# Antibody recognition of a PadR-family regulator

## The target and its site

The target was a transcription regulator containing a PadR N-terminal domain, a winged-helix DNA-binding fold. An antibody Fv was modelled against a site formed by several helices, their adjoining loops and a strand.

Target sequence: MSVDKTLLSGSTSMLLLKLLEEKDLYGYEMIESLRARSNNVFELKAGTLYPLLHSLEEKGFLTSYEKEIGGKTRKYYSITEAGKKHLIQKKKEWNEYSQAVAGILTFSAEGV

Starting Fv: VH: QVQLQESGPGLVKPSETLSLTCTVSGFLISGDDYHWVRQAPGKGLEWLGVIYVNYGGEYNTPFTSRLTISVDTSKNQFSLKLSSVTAADTAVYYCARDTATSDVHWGQGTLVTVSS VL: EIVLTQSPDFQSVTPKEKVTITCRASQSVSTRLHWYQQKPDQSPKLLIKHASTLVSGIPSRFSGSGSGTDFTLTINSLEAEDAATYYCQQEFEPPHTFGQGTKLEIK

Backbone model:
């Protein structure tokens, strides 16, 4: 099933913050987690992911650090307290939006 | 009609720097992933690295000290520089664009021979 | 780095037969595995992306399966034009390594 990319892009930053609220991750882990948990709906490329992470870090919602795992150095990202507050706000906005859309799409002028 | 075309010297002397340019036409370089891949004569494909426009890149481990991949958005080009070449670096060099939709566009390849 | 090992290295096959090529990864790559076809003096051509998704314009006789470490490319009813070298590539993490290749020839 293919979802319109405009719909996907509107929620991606919120979902990245959600993943990082659960655990510090590096870029390719975020790509795979979104793909797996969404059953292939959210497929990102690194070239799409890193600008989003950069923007979130500039806004103070993330920090990054290097960590060596198995002889390999990777850049990990960690959500900040500001990031957690921002995620709460974005979840509220998403809930209001999705309920409004669903209400319109499922409205019936006659009973079922 | 997106096209990628490799260009650069076909012959490079040992110990010198191999320089190639990939010119993109029909599309402006943006947030896609831009790769270099090579293939020695009669051998398999070898991934060299990727550049993320405005965010640096990743290089294959044997090449981290010799390889630089860069982008010039004003010329709509991305480039490869491989320093201190030897005969083992003789190969066909391909550039490739991997789009957000996983459509991969390859250049036609250019042979670079390292010989004195 | 993730090593991809293909099997077989070479196969001579008769048209109309079913051909199976395998790719084994040294560690899980989930479904981030692609299959390429390369004919002499040509650029690689993407056949299958993400283990099993057929690329638009590729004949339906090509299919892919697998996840984790074991992947298979299948050609049902081989055509003469399918004589080529086939490579798997993982996109799970850099370096985005390729398998060593499998050369198919027509008898």
């Amino acid at each position: 099933m293919s979802v319109d990319k405009t719909l996907l892009s509107g929620s991606t930053s919120m979902l990245l913050l959600k993943l990082l609220e659960e655990k510090d991750l590096y870029g390719y882990e975020m790509i795979e987690s979104l793909r797996a948990r969404s059953n292939n709906v959210f497929e990102l490329k690194a070239g799409t992911l890193y600008p989003l992470l950069h923007s979130l870090e500039e806004k103070g919602f993330l920090t990054s650090y290097e960590k060596e795992i198995g002889g390999k150095t990777r850049k990990y990202y960690s959500i900040t307290e500001a990031g957690k507050k921002h995620l709460i706000q974005k979840k509220k906005e998403w809930n209001e939006y999705s309920q409004a859309v669903a209400g319109i799409l499922t409205f019936s002028a006659e009973g079922v | 009609q997106v096209q990628l075309q490799e260009s650069g010297p076909g012959l490079v002397k040992p110990s010198e720097t191999l320089s190639l340019t990939c010119t993109v036409s029909g599309f402006l370089i943006s947030g896609d992933d831009y790769h270099w891949v090579r293939q020695a004569p009669g051998k398999g494909l070898e991934w060299l690295g990727v550049i993320y426009v405005n965010y640096g890149g990743e290089y294959n481990t044997p090449f981290t000290s010799r390889l630089t991949i860069s982008v010039d958005t004003s010329k709509n080009q991305f480039s490869l520089k491989l320093s201190s070449v030897t005969a083992a670096d003789t190969a066909v060099y391909y550039c490739a664009r991997d789009t957000a939709t996983s459509d991969v566009h390859w250049g036609q390849g250019t042979l670079v021979t390292v010989s004195s | 780095e993730i090593v991809l090992t293909q099997s077989p290295d070479f196969q001579s096959v008769t048209p109309k037969e079913k051909v199976t090529i395998t790719c084994r990864a040294s560690q899980s790559v989930s479904t981030r595995l692609h299959w390429y076809q390369q004919k002499p003096d040509q650029s690689p051509k993407l056949l299958i992306k993400h283990a099993s998704t057929l690329v638009s314009g590729i004949p339906s006789r090509f299919s892919g399966s697998g996840s984790g470490t074991d992947f298979t490319l299948t050609i049902n009813s081989l055509e003469a034009e399918d004589a080529a070298t086939y490579y798997c590539q993982q996109e799970f993490e850099p370096p985005h390594t390729f398998g060593q290749g499998t050369k198919l020839e027509i008898k």

The site included Y28, E32, R35 and the stretch from A46 to H54 in helices, Y26 and K45 in loops, and K72 and R74 in the strand. Antibody residues carry the prefix VH or VL and are numbered sequentially along each chain; unprefixed residues belong to the target. All structures and binding effects were computed, and experiments would be needed to confirm them. Each mutant was compared with its parent, the best design up to that point.

## VH CDR1 and CDR2

VH N54K placed a lysine at a CDR2 position where asparagine had no persistent contact with the target. Predicted binding was stronger, and the mutant became the parent. The lysine made no lasting contact either, and a backbone hydrogen bond from VL P94 to K72 disappeared, so the contacts did not explain the gain.

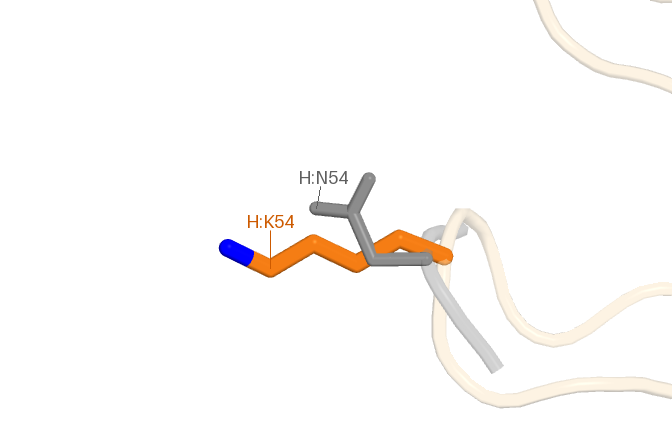
VH N54K, with the old side chain in gray and the new in orange; target residues, blue in the close-ups, are too distant to appear here. Here and below, any dashes link polar atoms that lie close in one sampled model; the discussion ignores those that don't recur across predictions.

In CDR1, VH D33L replaced an aspartate that hydrogen-bonded to the backbone of G47. The calculation strongly disfavored the edit. No reliable pose emerged, but leucine cannot form that bond, which may have helped to position the antibody.

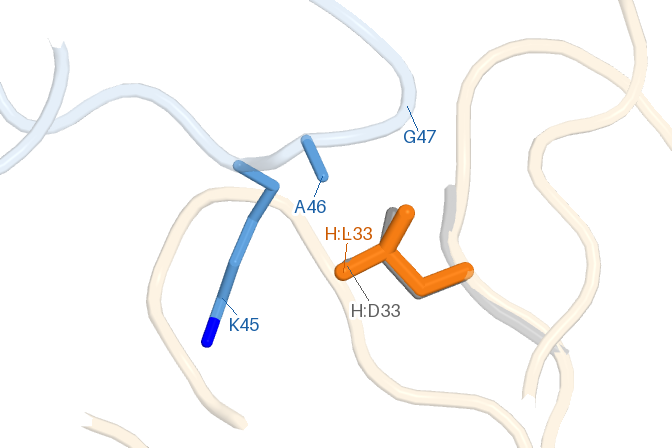
VH D33L superimposed on the parent's pose, beside K45, A46 and G47.

## The CDR3 loops

VL E93V removed a glutamate that had formed salt bridges with K72 and R74 in the starting model, but in the parent only grazed these residues, Y26 and Y28. Predicted affinity fell. Valine retained marginal contact with the tyrosines, while VL S30 lost a hydrogen bond to E32; new bonds from VH E58 to R74 and VL R32 to the L44 backbone did not compensate. A branched, nonpolar residue probably suited this basic neighborhood poorly.

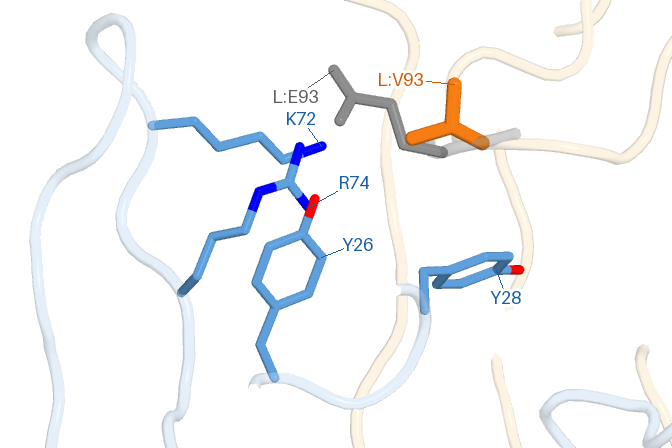
VL E93V among Y26, Y28, K72 and R74.

VH D98Y exchanged an aspartate that lay against K45, and formed a salt bridge with it, for tyrosine. This mutant was a far poorer predicted binder. It could not be placed on the target with confidence, and the result alone could not distinguish the effect of lost charge from that of added bulk.

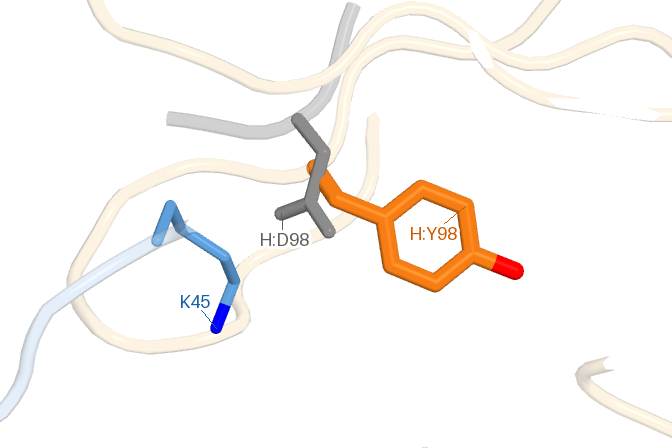
VH D98Y next to K45.

## The VH face around G47 and Y50

VH Y55W enlarged a CDR2 ring that rested against Y50, P51 and H54. Predicted binding was essentially unchanged, and the parent was retained. Tryptophan met the same residues, and the VL P94 backbone bond to K72 returned. This helical surface apparently accepted either aromatic side chain.

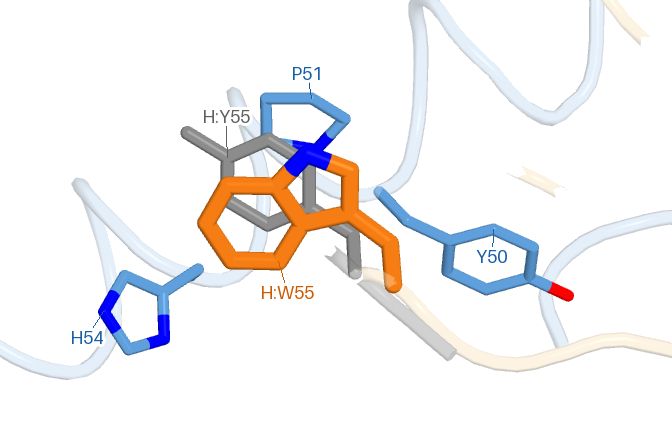
VH Y55W with Y50, P51 and H54.

Further along CDR2, VH E58D shortened a glutamate that only brushed Y50. The edit was predicted to stabilize the complex and was carried forward alongside VH N54K. Aspartate lightly touched Y28 instead, and VL S30 lost a hydrogen bond to R35. Neither change offered a clear reason for the improvement.

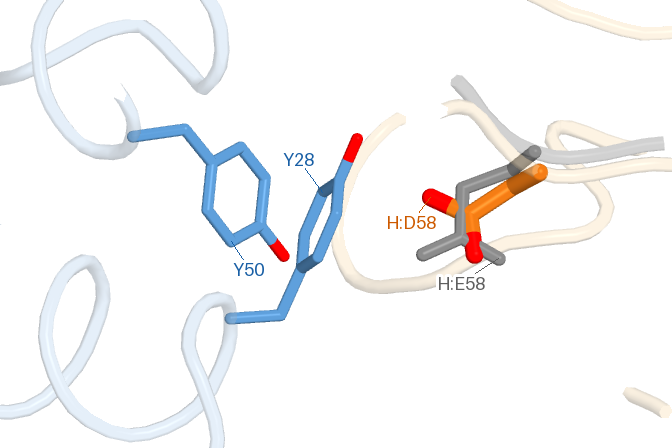
VH E58D near Y28 and Y50.

VH D33S put a small polar residue in place of the aspartate bonded to the G47 backbone. Predicted binding was much weaker. As with leucine, the model gave no dependable pose. The failure of both replacements suggested a need for the carboxylate itself, whose charge and geometry a hydroxyl does not reproduce.

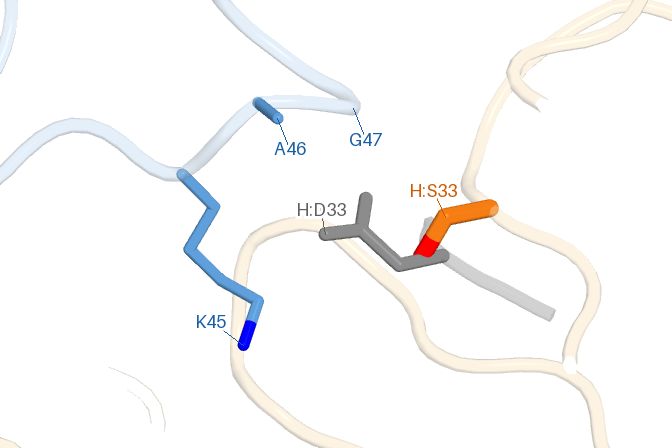
VH D33S alongside K45, A46 and G47.

## VL CDR1 and CDR3

VL P95E introduced an acid at a CDR3 position where proline had only marginal contact with K72. Predicted affinity rose, and this mutant became the parent. The glutamate lay against K72 and formed salt bridges with both K72 and R74, making charge complementarity the likely cause. Elsewhere, VL E93 paired with K72, VL P94 met Y26 and VL S30 regained its bond to R35, although VL H96 lost its hydrogen bond to Y28.

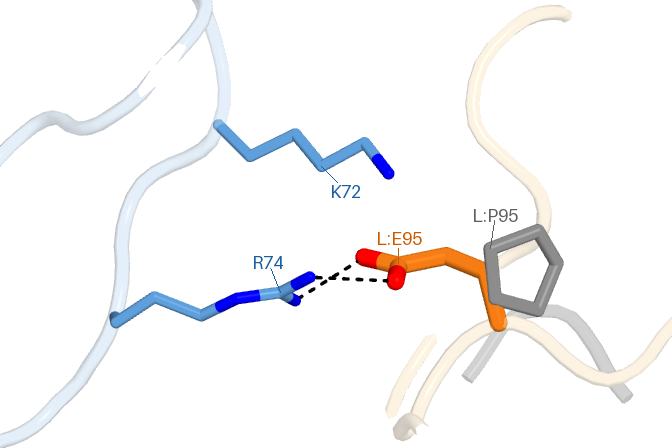
VL P95E with K72 and R74.

In CDR1, VL R32H replaced an arginine that sat close to the similarly charged K45. The edit was disfavored by the calculation. Histidine hydrogen-bonded to E32 and packed against E32 and R35, and VH S102 gained a bond to K45, but the bond from VL S30 to R35 was lost. That loss may have mattered, although the otherwise favorable contacts left the result largely unexplained.

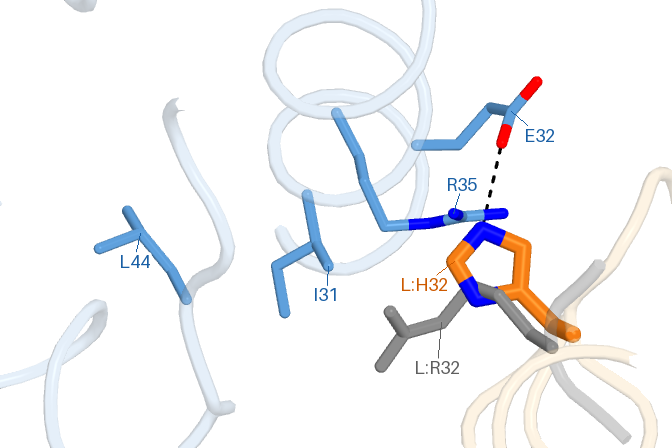
VL R32H amid I31, E32, R35 and L44.

VL P94E substituted glutamate for the CDR3 proline nestled against Y26, Y28 and R74. The mutant was a poorer predicted binder. The new residue kept the tyrosine contacts and formed a salt bridge with R74, but VL E95 lost its own bridge to R74 and its packing against K72. The adjacent acids may have competed, and removing proline may also have loosened the loop.

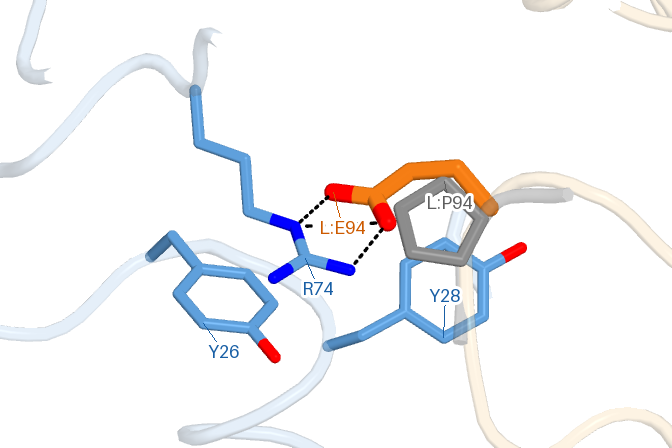
VL P94E beside Y26, Y28 and R74.

VL S30F placed an aromatic ring where a CDR1 serine hydrogen-bonded to E32 and R35. Predicted affinity fell sharply. Phenylalanine touched both residues but bonded to neither, while VL E93 lost its bridge to K72 and VL P94 its packing on Y26. Nonpolar bulk seemed a poor substitute for a hydroxyl against this charged pair.

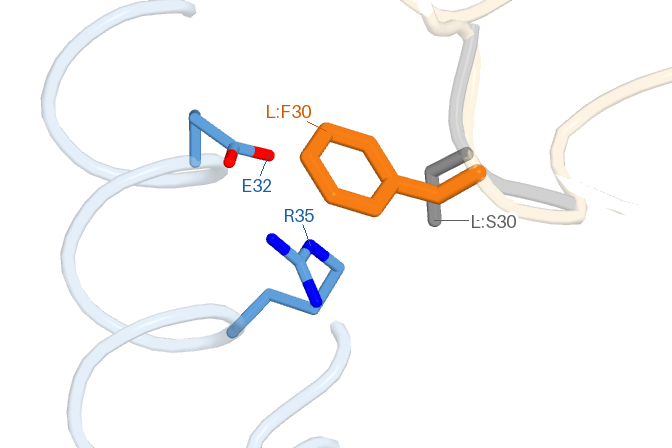
VL S30F near E32 and R35, with the parent superimposed on the mutant's pose.

In CDR3, VL E91W replaced a glutamate that formed a salt bridge with K45. The edit was predicted to destabilize the complex. Tryptophan lay against the lysine, which gained hydrogen bonds to VH S102 and the VH T99 backbone, and VL H96 lost its packing on Y28. The neutral contacts probably could not make up for the missing charge pair.

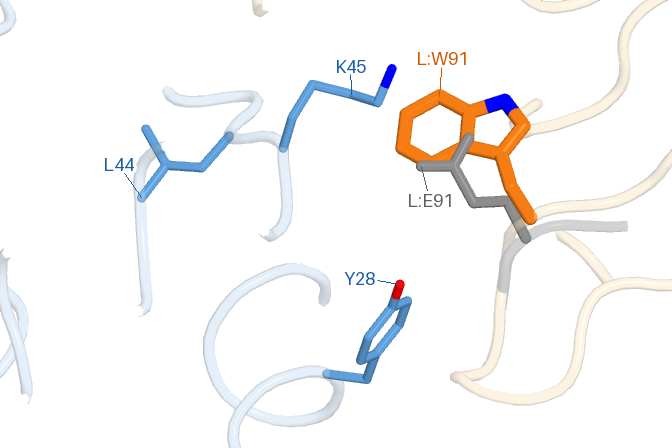
VL E91W with Y28, L44 and K45.

VL E93Q neutralized a glutamate that, in this parent, bridged to both K72 and R74. Predicted affinity stayed about the same, and the edit was not kept. Glutamine only skimmed Y28 and R74, while VH T61 gained a hydrogen bond to K72. Comparison with valine suggested that polarity or shape mattered more than charge, although VL E95, absent from that earlier mutant, may have cushioned the loss.

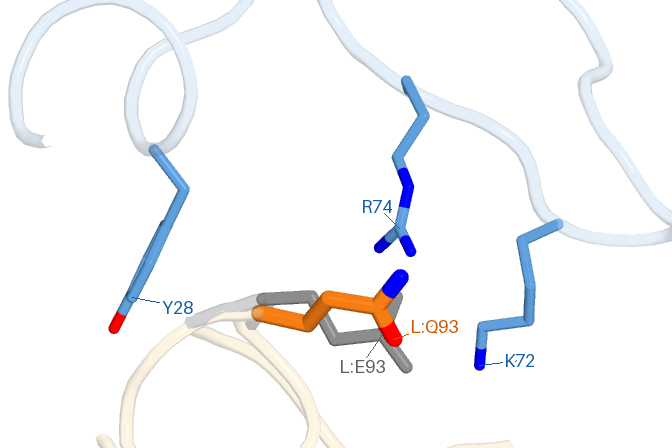
VL E93Q near Y28, K72 and R74.

## Contacts around Y28 and K45

VH Y52F removed the hydroxyl from a CDR2 tyrosine that hydrogen-bonded to Y28 and packed against A46 and Y50. Predicted binding was far weaker. The ring kept its packing, implicating the lost hydrogen bond. Contacts along the strand also rearranged, with VH D58 taking over the salt bridges to K72 and R74 from VL E93, so the hydroxyl may have helped to orient the whole Fv.

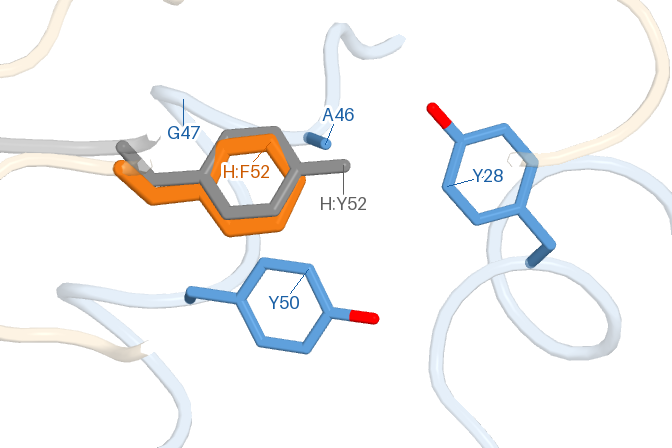
VH Y52F among Y28, A46, G47 and Y50.

VH D98A trimmed away the CDR3 carboxylate that paired with K45. The calculation showed no clear preference, and the parent was retained. Alanine scarcely reached K45, and VL R32 no longer lay near that lysine. The salt bridge thus appeared dispensable, perhaps offset by reduced repulsion, and bulk became the likelier explanation for the tyrosine result.

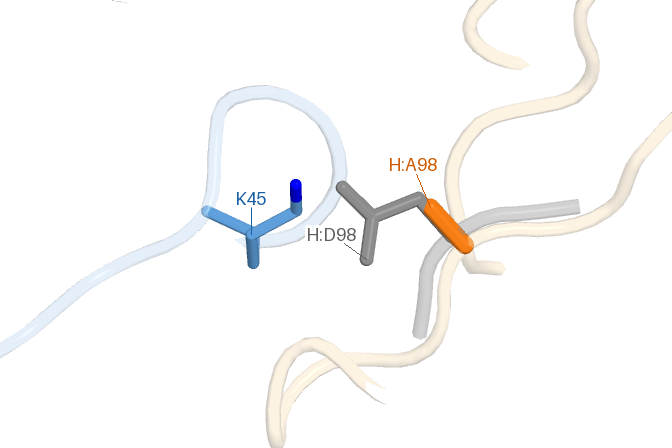
VH D98A next to K45.

VL P94V exchanged the proline contacting Y26, Y28 and R74 for a nonpolar residue of similar size. The edit was predicted to destabilize the complex severely. Valine still met Y28 and R74 but not Y26, and both the VH Y52 bond to Y28 and the VL E93 salt bridges disappeared. Together with the glutamate result, this suggested that proline held the loop in a shape that supported neighboring contacts.

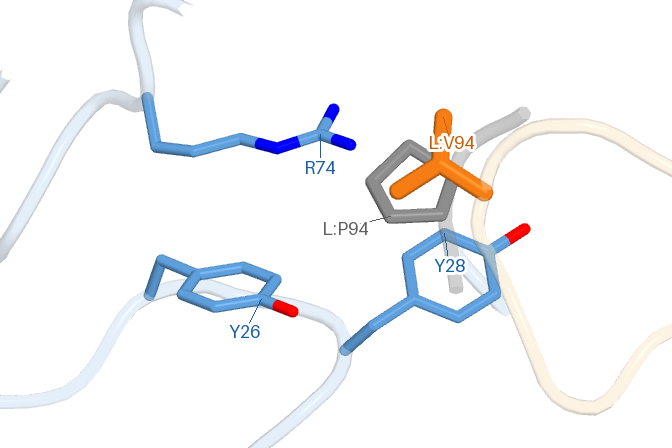
VL P94V with Y26, Y28 and R74.

## The interface as a whole

The best design combined VH N54K/E58D with VL P95E. It was a far better predicted binder than the starting Fv, although confidence in its modelled interface was only moderate.

Final Fv: VH: QVQLQESGPGLVKPSETLSLTCTVSGFLISGDDYHWVRQAPGKGLEWLGVIYVKYGGDYNTPFTSRLTISVDTSKNQFSLKLSSVTAADTAVYYCARDTATSDVHWGQGTLVTVSS VL: EIVLTQSPDFQSVTPKEKVTITCRASQSVSTRLHWYQQKPDQSPKLLIKHASTLVSGIPSRFSGSGSGTDFTLTINSLEAEDAATYYCQQEFEPEHTFGQGTKLEIK

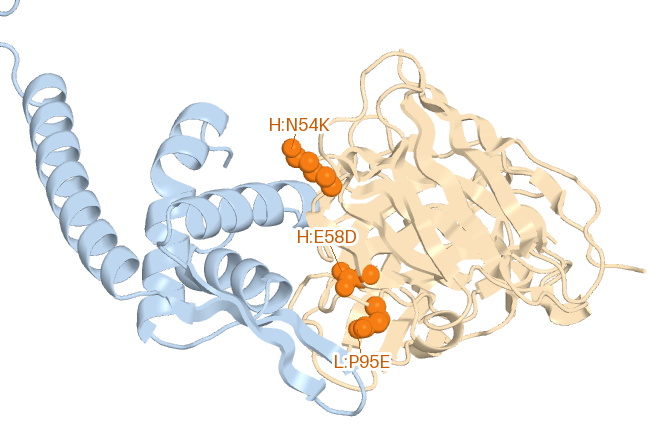
The final complex, with the target in pale blue, the Fv in pale orange, and the side chains of VH N54K/E58D and VL P95E as orange spheres.

The predictions favored a binder anchored by specific polar contacts: aspartate at VH 33 for the G47 backbone, tyrosine at VH 52 for Y28, and serine at VL 30 for E32 and R35. In VL CDR3, they favored glutamate at VL 91 facing K45, proline at VL 94 against Y26 and Y28, and glutamate at VL 95 facing K72 and R74. Lysine at VH 54 and aspartate at VH 58 were also preferred, without an evident structural cause. There was latitude for tyrosine or tryptophan at VH 55, aspartate or alanine at VH 98 and, with VL E95 present, glutamate or glutamine at VL 93.

The calculations disfavored removing the anchoring hydrogen bonds, replacing VL P94, or placing bulky aromatics at VH 98, VL 30 or VL 91. Valine at VL 93 and histidine at VL 32 also lowered predicted affinity. Acids near the basic strand were favored only selectively: glutamate helped at VL 95, but not at VL 94, where it replaced a well-packed proline and took over its neighbor's salt bridge.